# Side-chain swaps in a minibinder against a SirA family protein

The target was a SirA family protein from Sulfolobaceae.

Target sequence: MSEEVDLTKQSGGCGANSPAVTLMKTWLEKGGNRNIKVVATPGVQVDQVEMWVAAMSEQGVKLIEKKIEDGKVVFTISLP

Starting minibinder: SRKARMLRRLRISLRILARFREMMIRRTDSRREVREAYDFEREFRRYLLKQVKRVLGLAPDADDAIADAVLDED

Folding the sequences together gives this model.
């Protein structure tokens, strides 16, 4: 079952509620060896998703696809 | 084993946490945002220690030293 993480519905944007924290918790709590979809608003959310993927790239996180849908950015990310 | 995979992910998360804090700090001139980045690192490390204890089958109030030793291993 593919999982979707919708960052556009979050009210916080810094610190413990940041997009990067949400992605890291998702990986830890729900596991890897799968693809996930991440929906983000252009701007800070997109930047944090891309920053997280870059920081994790040596660990096996890969960006499979990046699309624009309805004014939002939808990432498909492979988790190790 | 399932425990080994989860422990590996927890070690990776701790190692990346400091790097991510540094990336956040480099992208801001705001002292408030720098403080928030360090607060995030401290709080998320606490969360990781709880997860290590859970994986090891320890009580939530077990000595953090056991979890720290596992997280600080190469």
């Amino acid at each position: 079952m593919s999982e979707e993480v919708d960052l556009t519905k979050q009210s916080g944007g810094c610190g413990a509620n940041s997009p990067a924290v949400t992605l890291m918790k998702t990986w830890l709590e729900k596991g890897g060896n799968r693809n996930i979809k991440v929906v983000a608003t252009p701007g800070v959310q997109v930047d944090q998703v891309e920053m997280w993927v870059a920081a994790m790239s040596e660990q096996g996180v890969k960006l499979i696809e990046k699309k624009i849908e309805d004014g939002k950015v939808v990432f498909t990310i492979s988790l190790p | 084993s399932r425990k080994a995979r989860m422990l590996r992910r927890l070690r990776i998360s701790l190692r990346i946490l400091a790097r991510f804090r540094e990336m956040m700090i480099r992208r801001t001139d705001s002292r408030r945002e720098v403080r928030e980045a360090y607060d995030f690192e401290r709080e998320f490390r606490r969360y990781l220690l709880k997860q290590v204890k859970r994986v090891l089958g320890l009580a939530p109030d077990a000595d953090d030293a056991i979890a720290d030793a596992v997280l600080d291993e190469d």

All structures and binding changes described here were computed, not measured in the lab.

## Helix 1 and the target's nonpolar surface

The first design made the swap F20V in binder helix 1, where the phenylalanine had touched target A20, M51 and W52. Predicted association was strongly favored over the start, making this the incumbent, the best design so far and the base for further swaps. Of those partners, valine kept only M51, while binder L17 reached target A20 and V21. Removing the ring may have let the helix settle more comfortably.

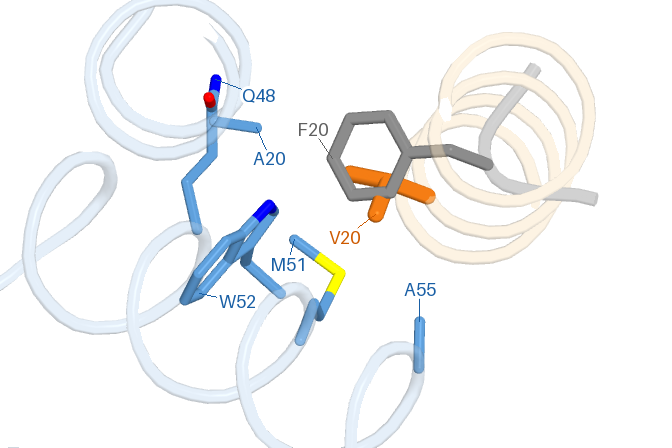
F20V near target A20, M51 and W52, with the old side chain gray, the new one orange and target residues blue. Throughout, dashed lines are the polar contacts of just the one model drawn; the text counts only contacts that most of the models share.

Next came S13V and M24Y. Binder S13 had rested against target M24 and L28, and the binder's own M24 against target Q48 and M51. Modelled interaction was heavily disfavored, so neither was kept. Valine added target W27, tyrosine moved to target C14, and binder L17 lost its recently gained contacts. The extra bulk possibly disturbed the helix's seating.

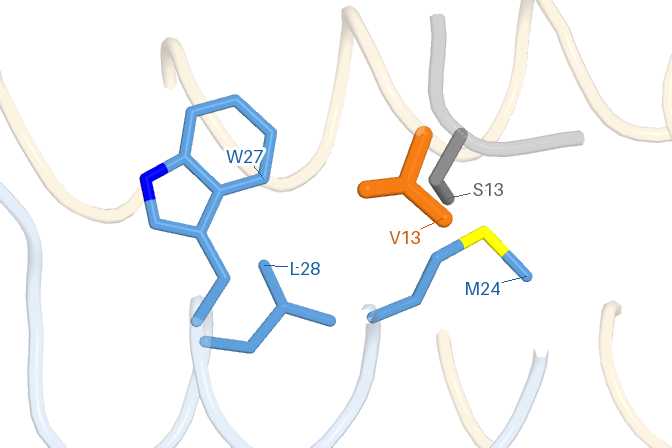
S13V beside target M24, W27 and L28.

S13Y was paired with L17Y, replacing the same serine and a leucine that lay against target A20, V21 and M24. Binding was expected to weaken sharply, and the incumbent stayed. The binder could not be placed reliably, leaving no contacts to interpret, though two added rings may have been too much to accommodate.

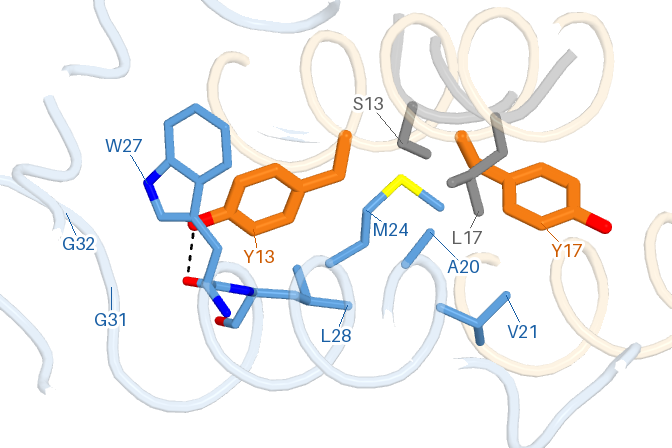
S13Y and L17Y with target A20, V21, M24, W27 and L28.

## Both helices around target V21 and M24

L17M revisited that leucine, alongside F44A in helix 2, where the ring had covered target V21, M24 and L28. Predicted association was strongly favored, and both swaps joined the incumbent. Methionine retained the leucine's partners, alanine touched only target M24, and binder Y47 now reached that residue too. A flexible chain and a smaller neighbor plausibly fitted this patch better, but neither swap can take the credit alone.

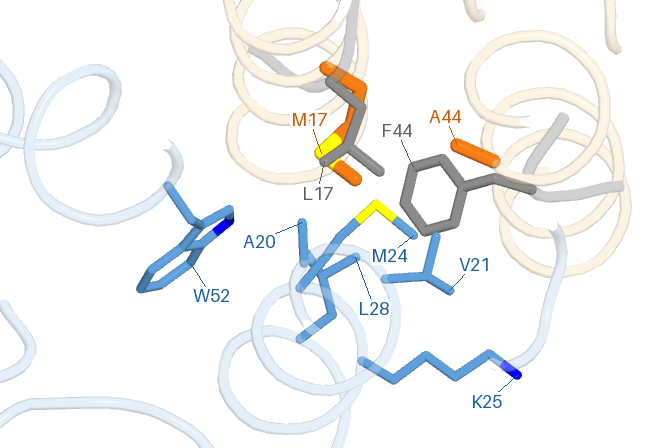
L17M and F44A around target A20, V21, M24 and L28.

Another design combined S13V with E43N. The binder's serine had been touching only target M24, and its glutamate target G15. Computed interaction was heavily disfavored, and the pair was dropped. Valine added target W27 and L28 and asparagine added target A16, while binder I12 and F40 each lost some packing. Local gains seemed to come at the neighbors' expense.

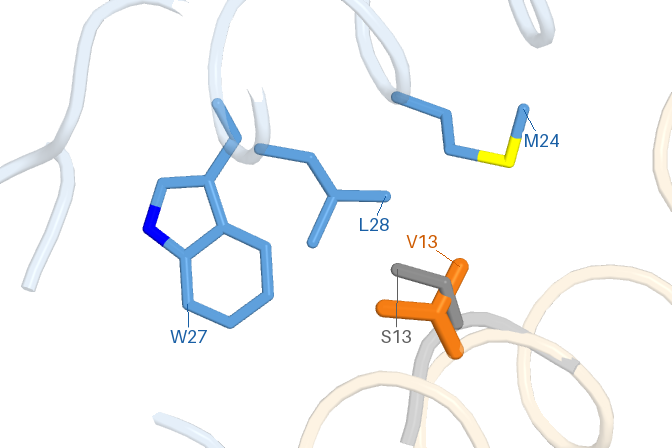
S13V facing target M24, W27 and L28.

I12M and Y47F followed. Binder I12 had contacted target W27 and Q59, while binder Y47 lay against target M24 and K25 and hydrogen-bonded to target E29. Binding was expected to weaken, so the incumbent stood. Methionine lost target W27, and phenylalanine, lacking a hydroxyl, lost target E29. Either loss could explain the decline.

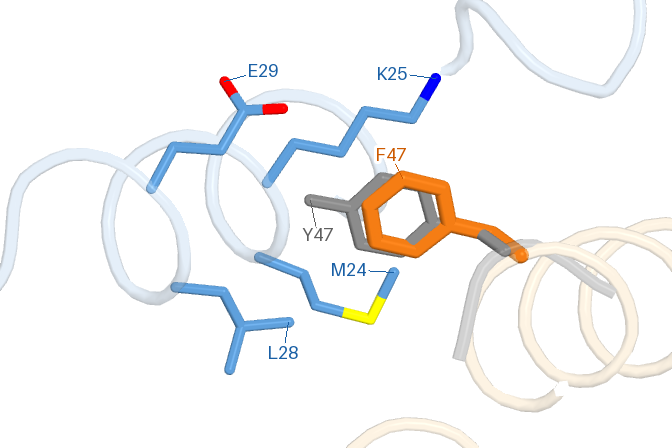
Y47F beside target M24, K25, L28 and E29.

M17E and R27K changed the methionine on target A20, V21 and M24, and an arginine that formed a salt bridge with target D47. Predicted association was disfavored relative to the incumbent. The binder shifted, glutamate retained only target V21, and lysine found no stable partner. Placing a charge against nonpolar side chains was probably costly, although the lost salt bridge may also have mattered.

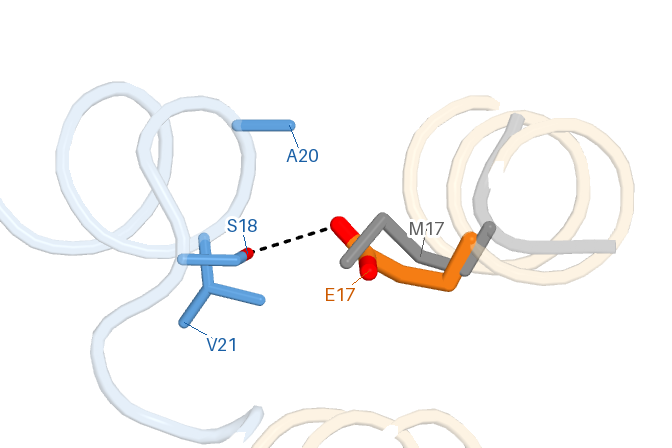
M17E near target S18, A20 and V21, with the old binder laid onto the new pose.

F40N and Y47N replaced two rings on helix 2, the first on target S18, A20 and V21, the second on target M24, K25 and E29. Modelled interaction was strongly disfavored, and neither was retained. In a shifted pose, binder N40 only grazed target C14 and G15, while N47 met target A16. Short polar side chains presumably could not replace the rings' packing.

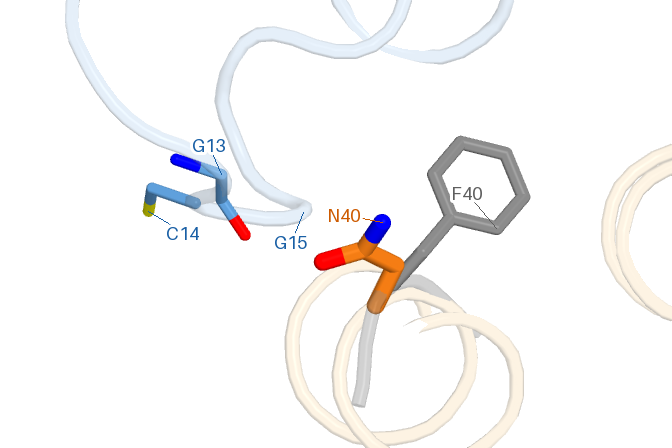
F40N near target G13, C14 and G15, with the old binder overlaid on the new pose.

## The middle of helix 1 and its neighbors

S13A, made alone, removed the hydroxyl from the serine beside target M24. Binding was predicted to weaken, and serine stayed. Alanine kept that contact and added target L28, so the contacts did not explain the result. The position may prefer slight polarity, although serine showed no hydrogen bond to the target.

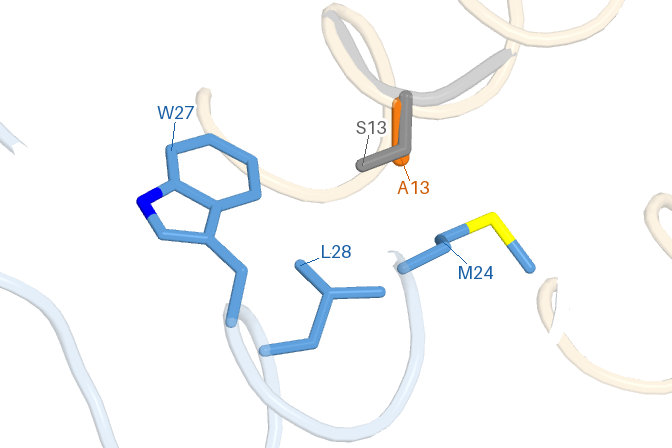
S13A with target M24, W27 and L28.

S13I changed that serine again, together with I16Y at an isoleucine resting on target A55 and M56. Computed association fell far below the incumbent's. Binder I13 added target W27 and L28, while Y16 reached target Q59 and hydrogen-bonded to target E58. Binder I12 lost target W27, however, suggesting that the larger residues disrupted nearby packing.

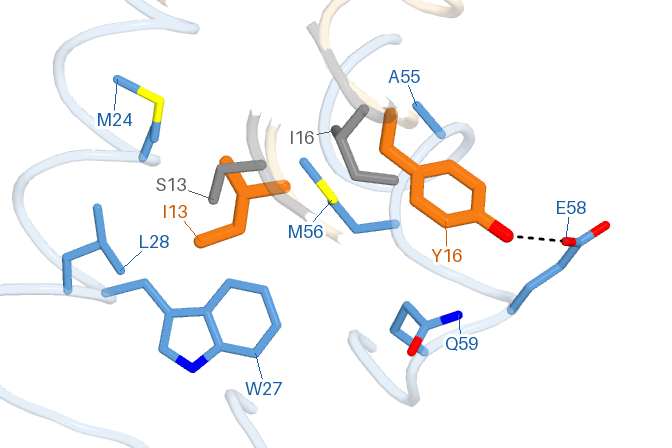
I16Y and S13I among target M24, W27, L28, A55, M56 and E58.

I16A came with F40I, altering the isoleucine on target A55 and M56 and the ring on target S18, A20 and V21. Modelled interaction was favored, and both swaps were carried forward. Alanine kept its position's partners, while binder I40 held only target S18. Binder I12, M23 and E43 gained target M56, A55 and A16, respectively. Together, the smaller side chains may have allowed a closer approach.

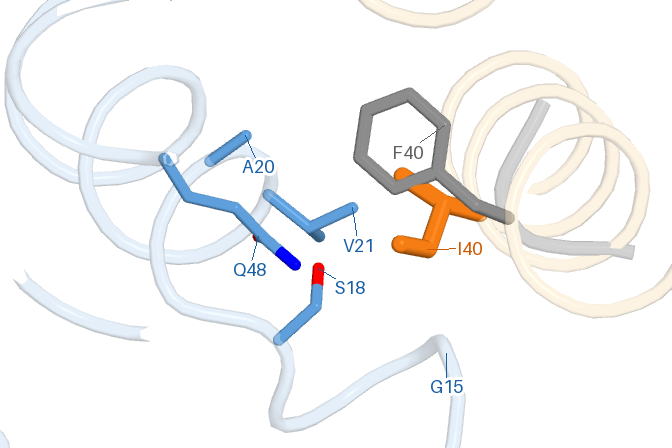
F40I near target G15, S18, A20 and V21.

## Around the rim and along helix 2

D29R and A44G changed a binder loop residue with no lasting target contact and the alanine on target M24. Predicted association was on par with the incumbent, which was retained. Arginine also found no steady partner, and glycine just brushed target V21 and M24. The alanine's methyl group apparently contributed little.

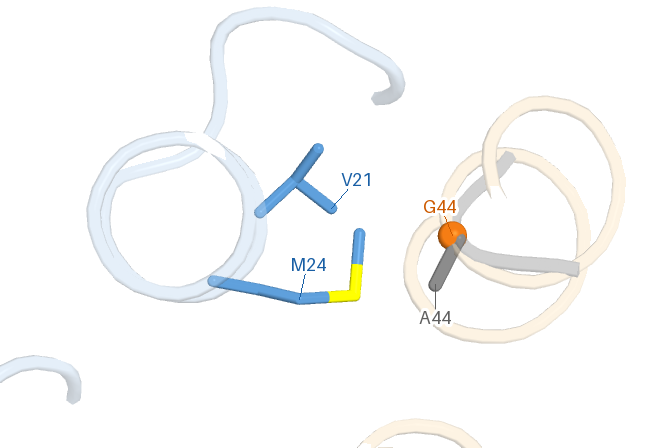
A44G beside target V21 and M24.

R9F replaced a helix 1 arginine lying against target W27. Binding was expected to stay about the same, and the swap was not kept. Phenylalanine met the same tryptophan, suggesting that an aromatic ring offered no advantage over arginine's long side chain.

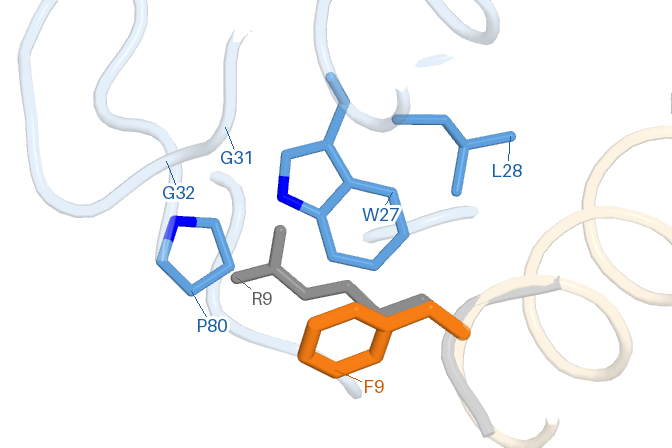
R9F near target W27, L28, G31 and P80.

R19L changed another helix 1 arginine, which touched target A55. Computed interaction was essentially unaffected, so the incumbent held. Leucine made the same contact, which implied that the positive charge mattered little here.

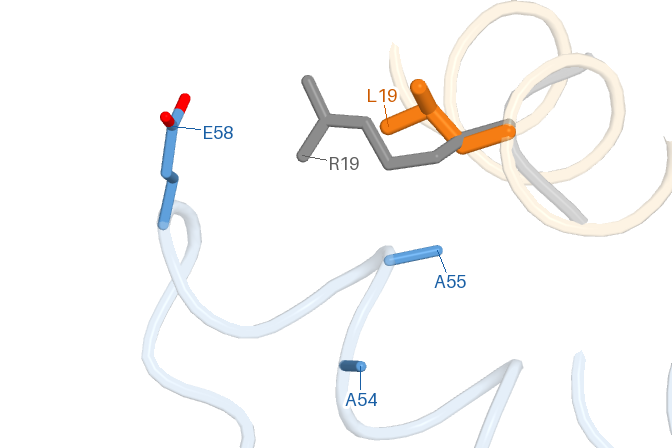
R19L beside target A54, A55 and E58.

M23N put a short amide where the binder's methionine had spanned target M51 and A55. Predicted association roughly matched the incumbent's, and methionine stayed. Asparagine kept only target M51, so this position's reach to target A55 seemed dispensable.

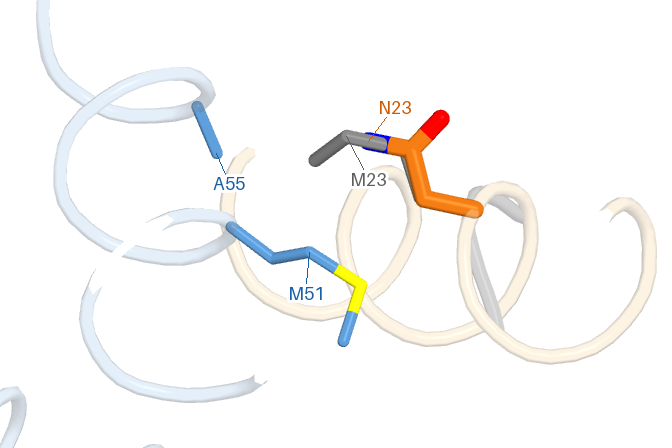
M23N with target M51 and A55.

S13W and Y47H replaced the serine on target M24 and the tyrosine spanning target M24, K25, L28 and E29. Binding was expected to weaken greatly, and both were set aside. Tryptophan met target W27, L28 and M56, while binder R9, L10 and I12 lost contacts there. Histidine kept only target K25, without the hydrogen bond. Crowding on one helix may have compounded lost packing on the other.

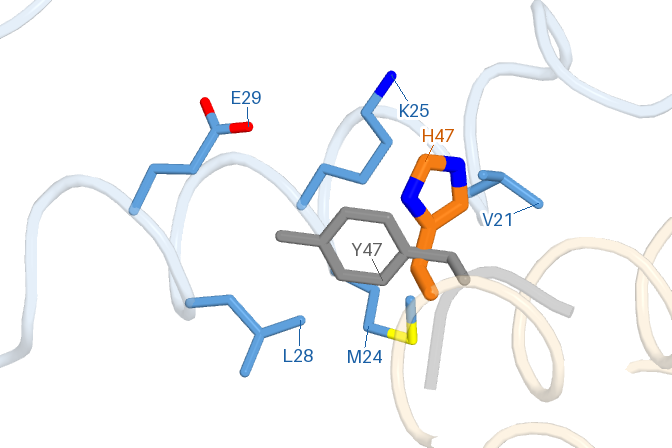
Y47H near target M24, K25, L28 and E29.

L10V and L48A shortened binder leucines that touched target L28 and M24, respectively. Modelled interaction was about unchanged, leaving the incumbent in place. Valine still reached target L28, now joined by binder M6, while alanine scarcely met target M24. Neither leucine's full length appeared necessary.

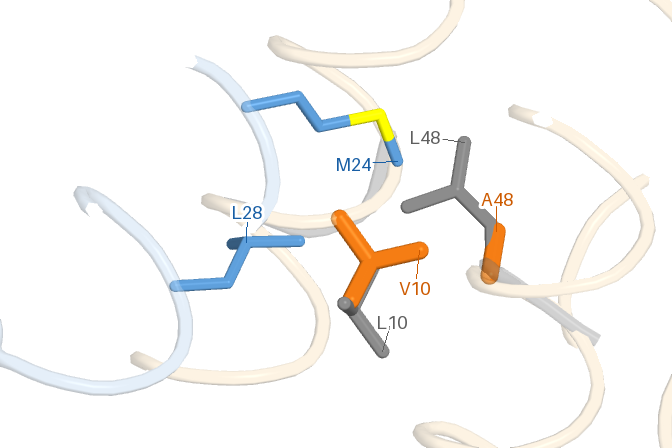
L10V and L48A beside target M24 and L28.

R27L and A44I altered an arginine that by then rested on target M51 and the alanine on target M24. Predicted association was disfavored relative to the incumbent. Leucine only skimmed target M51, and isoleucine added target V21, but binder I40, E43 and Y47 each lost packing. Bulk at position 44 may have nudged helix 2 outward, though the arginine's removal could also be responsible.

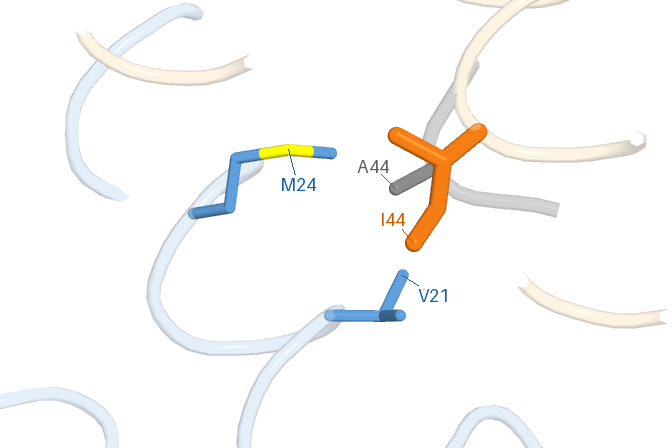
A44I facing target V21 and M24.

R9L returned to the binder arginine against target W27. Binding was expected to remain much the same, and arginine was kept. Leucine touched the tryptophan just as phenylalanine had, suggesting that several sizeable side chains can serve there.

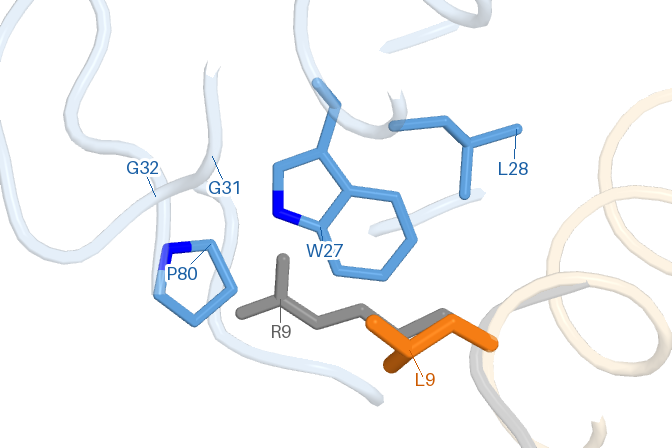
R9L near target W27, L28, G31 and P80.

## What this target wants from a binder

The best design overall carried I16A, L17M, F20V, F40I and F44A, and its predicted binding was far better than the start's.

Final sequence: SRKARMLRRLRISLRAMARVREMMIRRTDSRREVREAYDIEREARRYLLKQVKRVLGLAPDADDAIADAVLDED

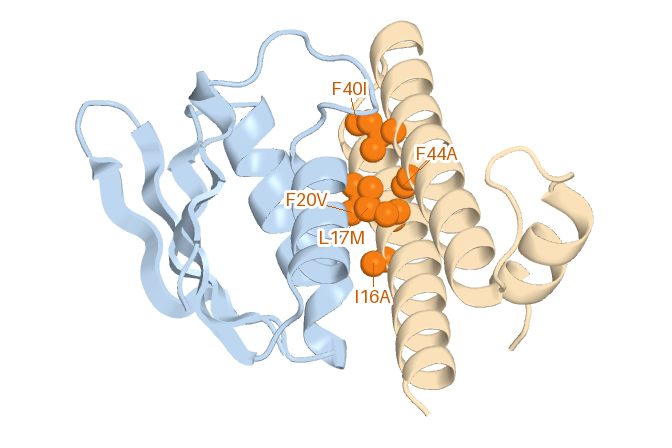
The final complex, with the target pale blue, the binder pale orange and side chains that differ from the start as orange spheres.

The predictions favor a largely nonpolar face built from modest side chains. In the confidently modelled final interface, binder M17 covered target A20, V21 and M24, binder I12 met target W27, M56 and Q59, and binder Y47 combined broad packing with a hydrogen bond to target E29. That suggests a flexible nonpolar residue at 17, a branched one at 12 and tyrosine at 47, although these positions were only changed in pairs.

Around them, the predictions favor valine over phenylalanine at binder position 20 and serine over alanine at 13, each supported by a single swap. Paired swaps point to small residues at 16 and 44 and isoleucine at 40. Binder positions 9, 10, 19, 23, 29 and 48 tolerated the swaps tried.

The predictions argue against bulk at binder position 13 and, less directly, against charge at 17, tyrosine at 16 or 17, and replacing Y47. Extra contacts at one residue often came with losses nearby, so each side chain is best judged by how well it lets the whole face fit.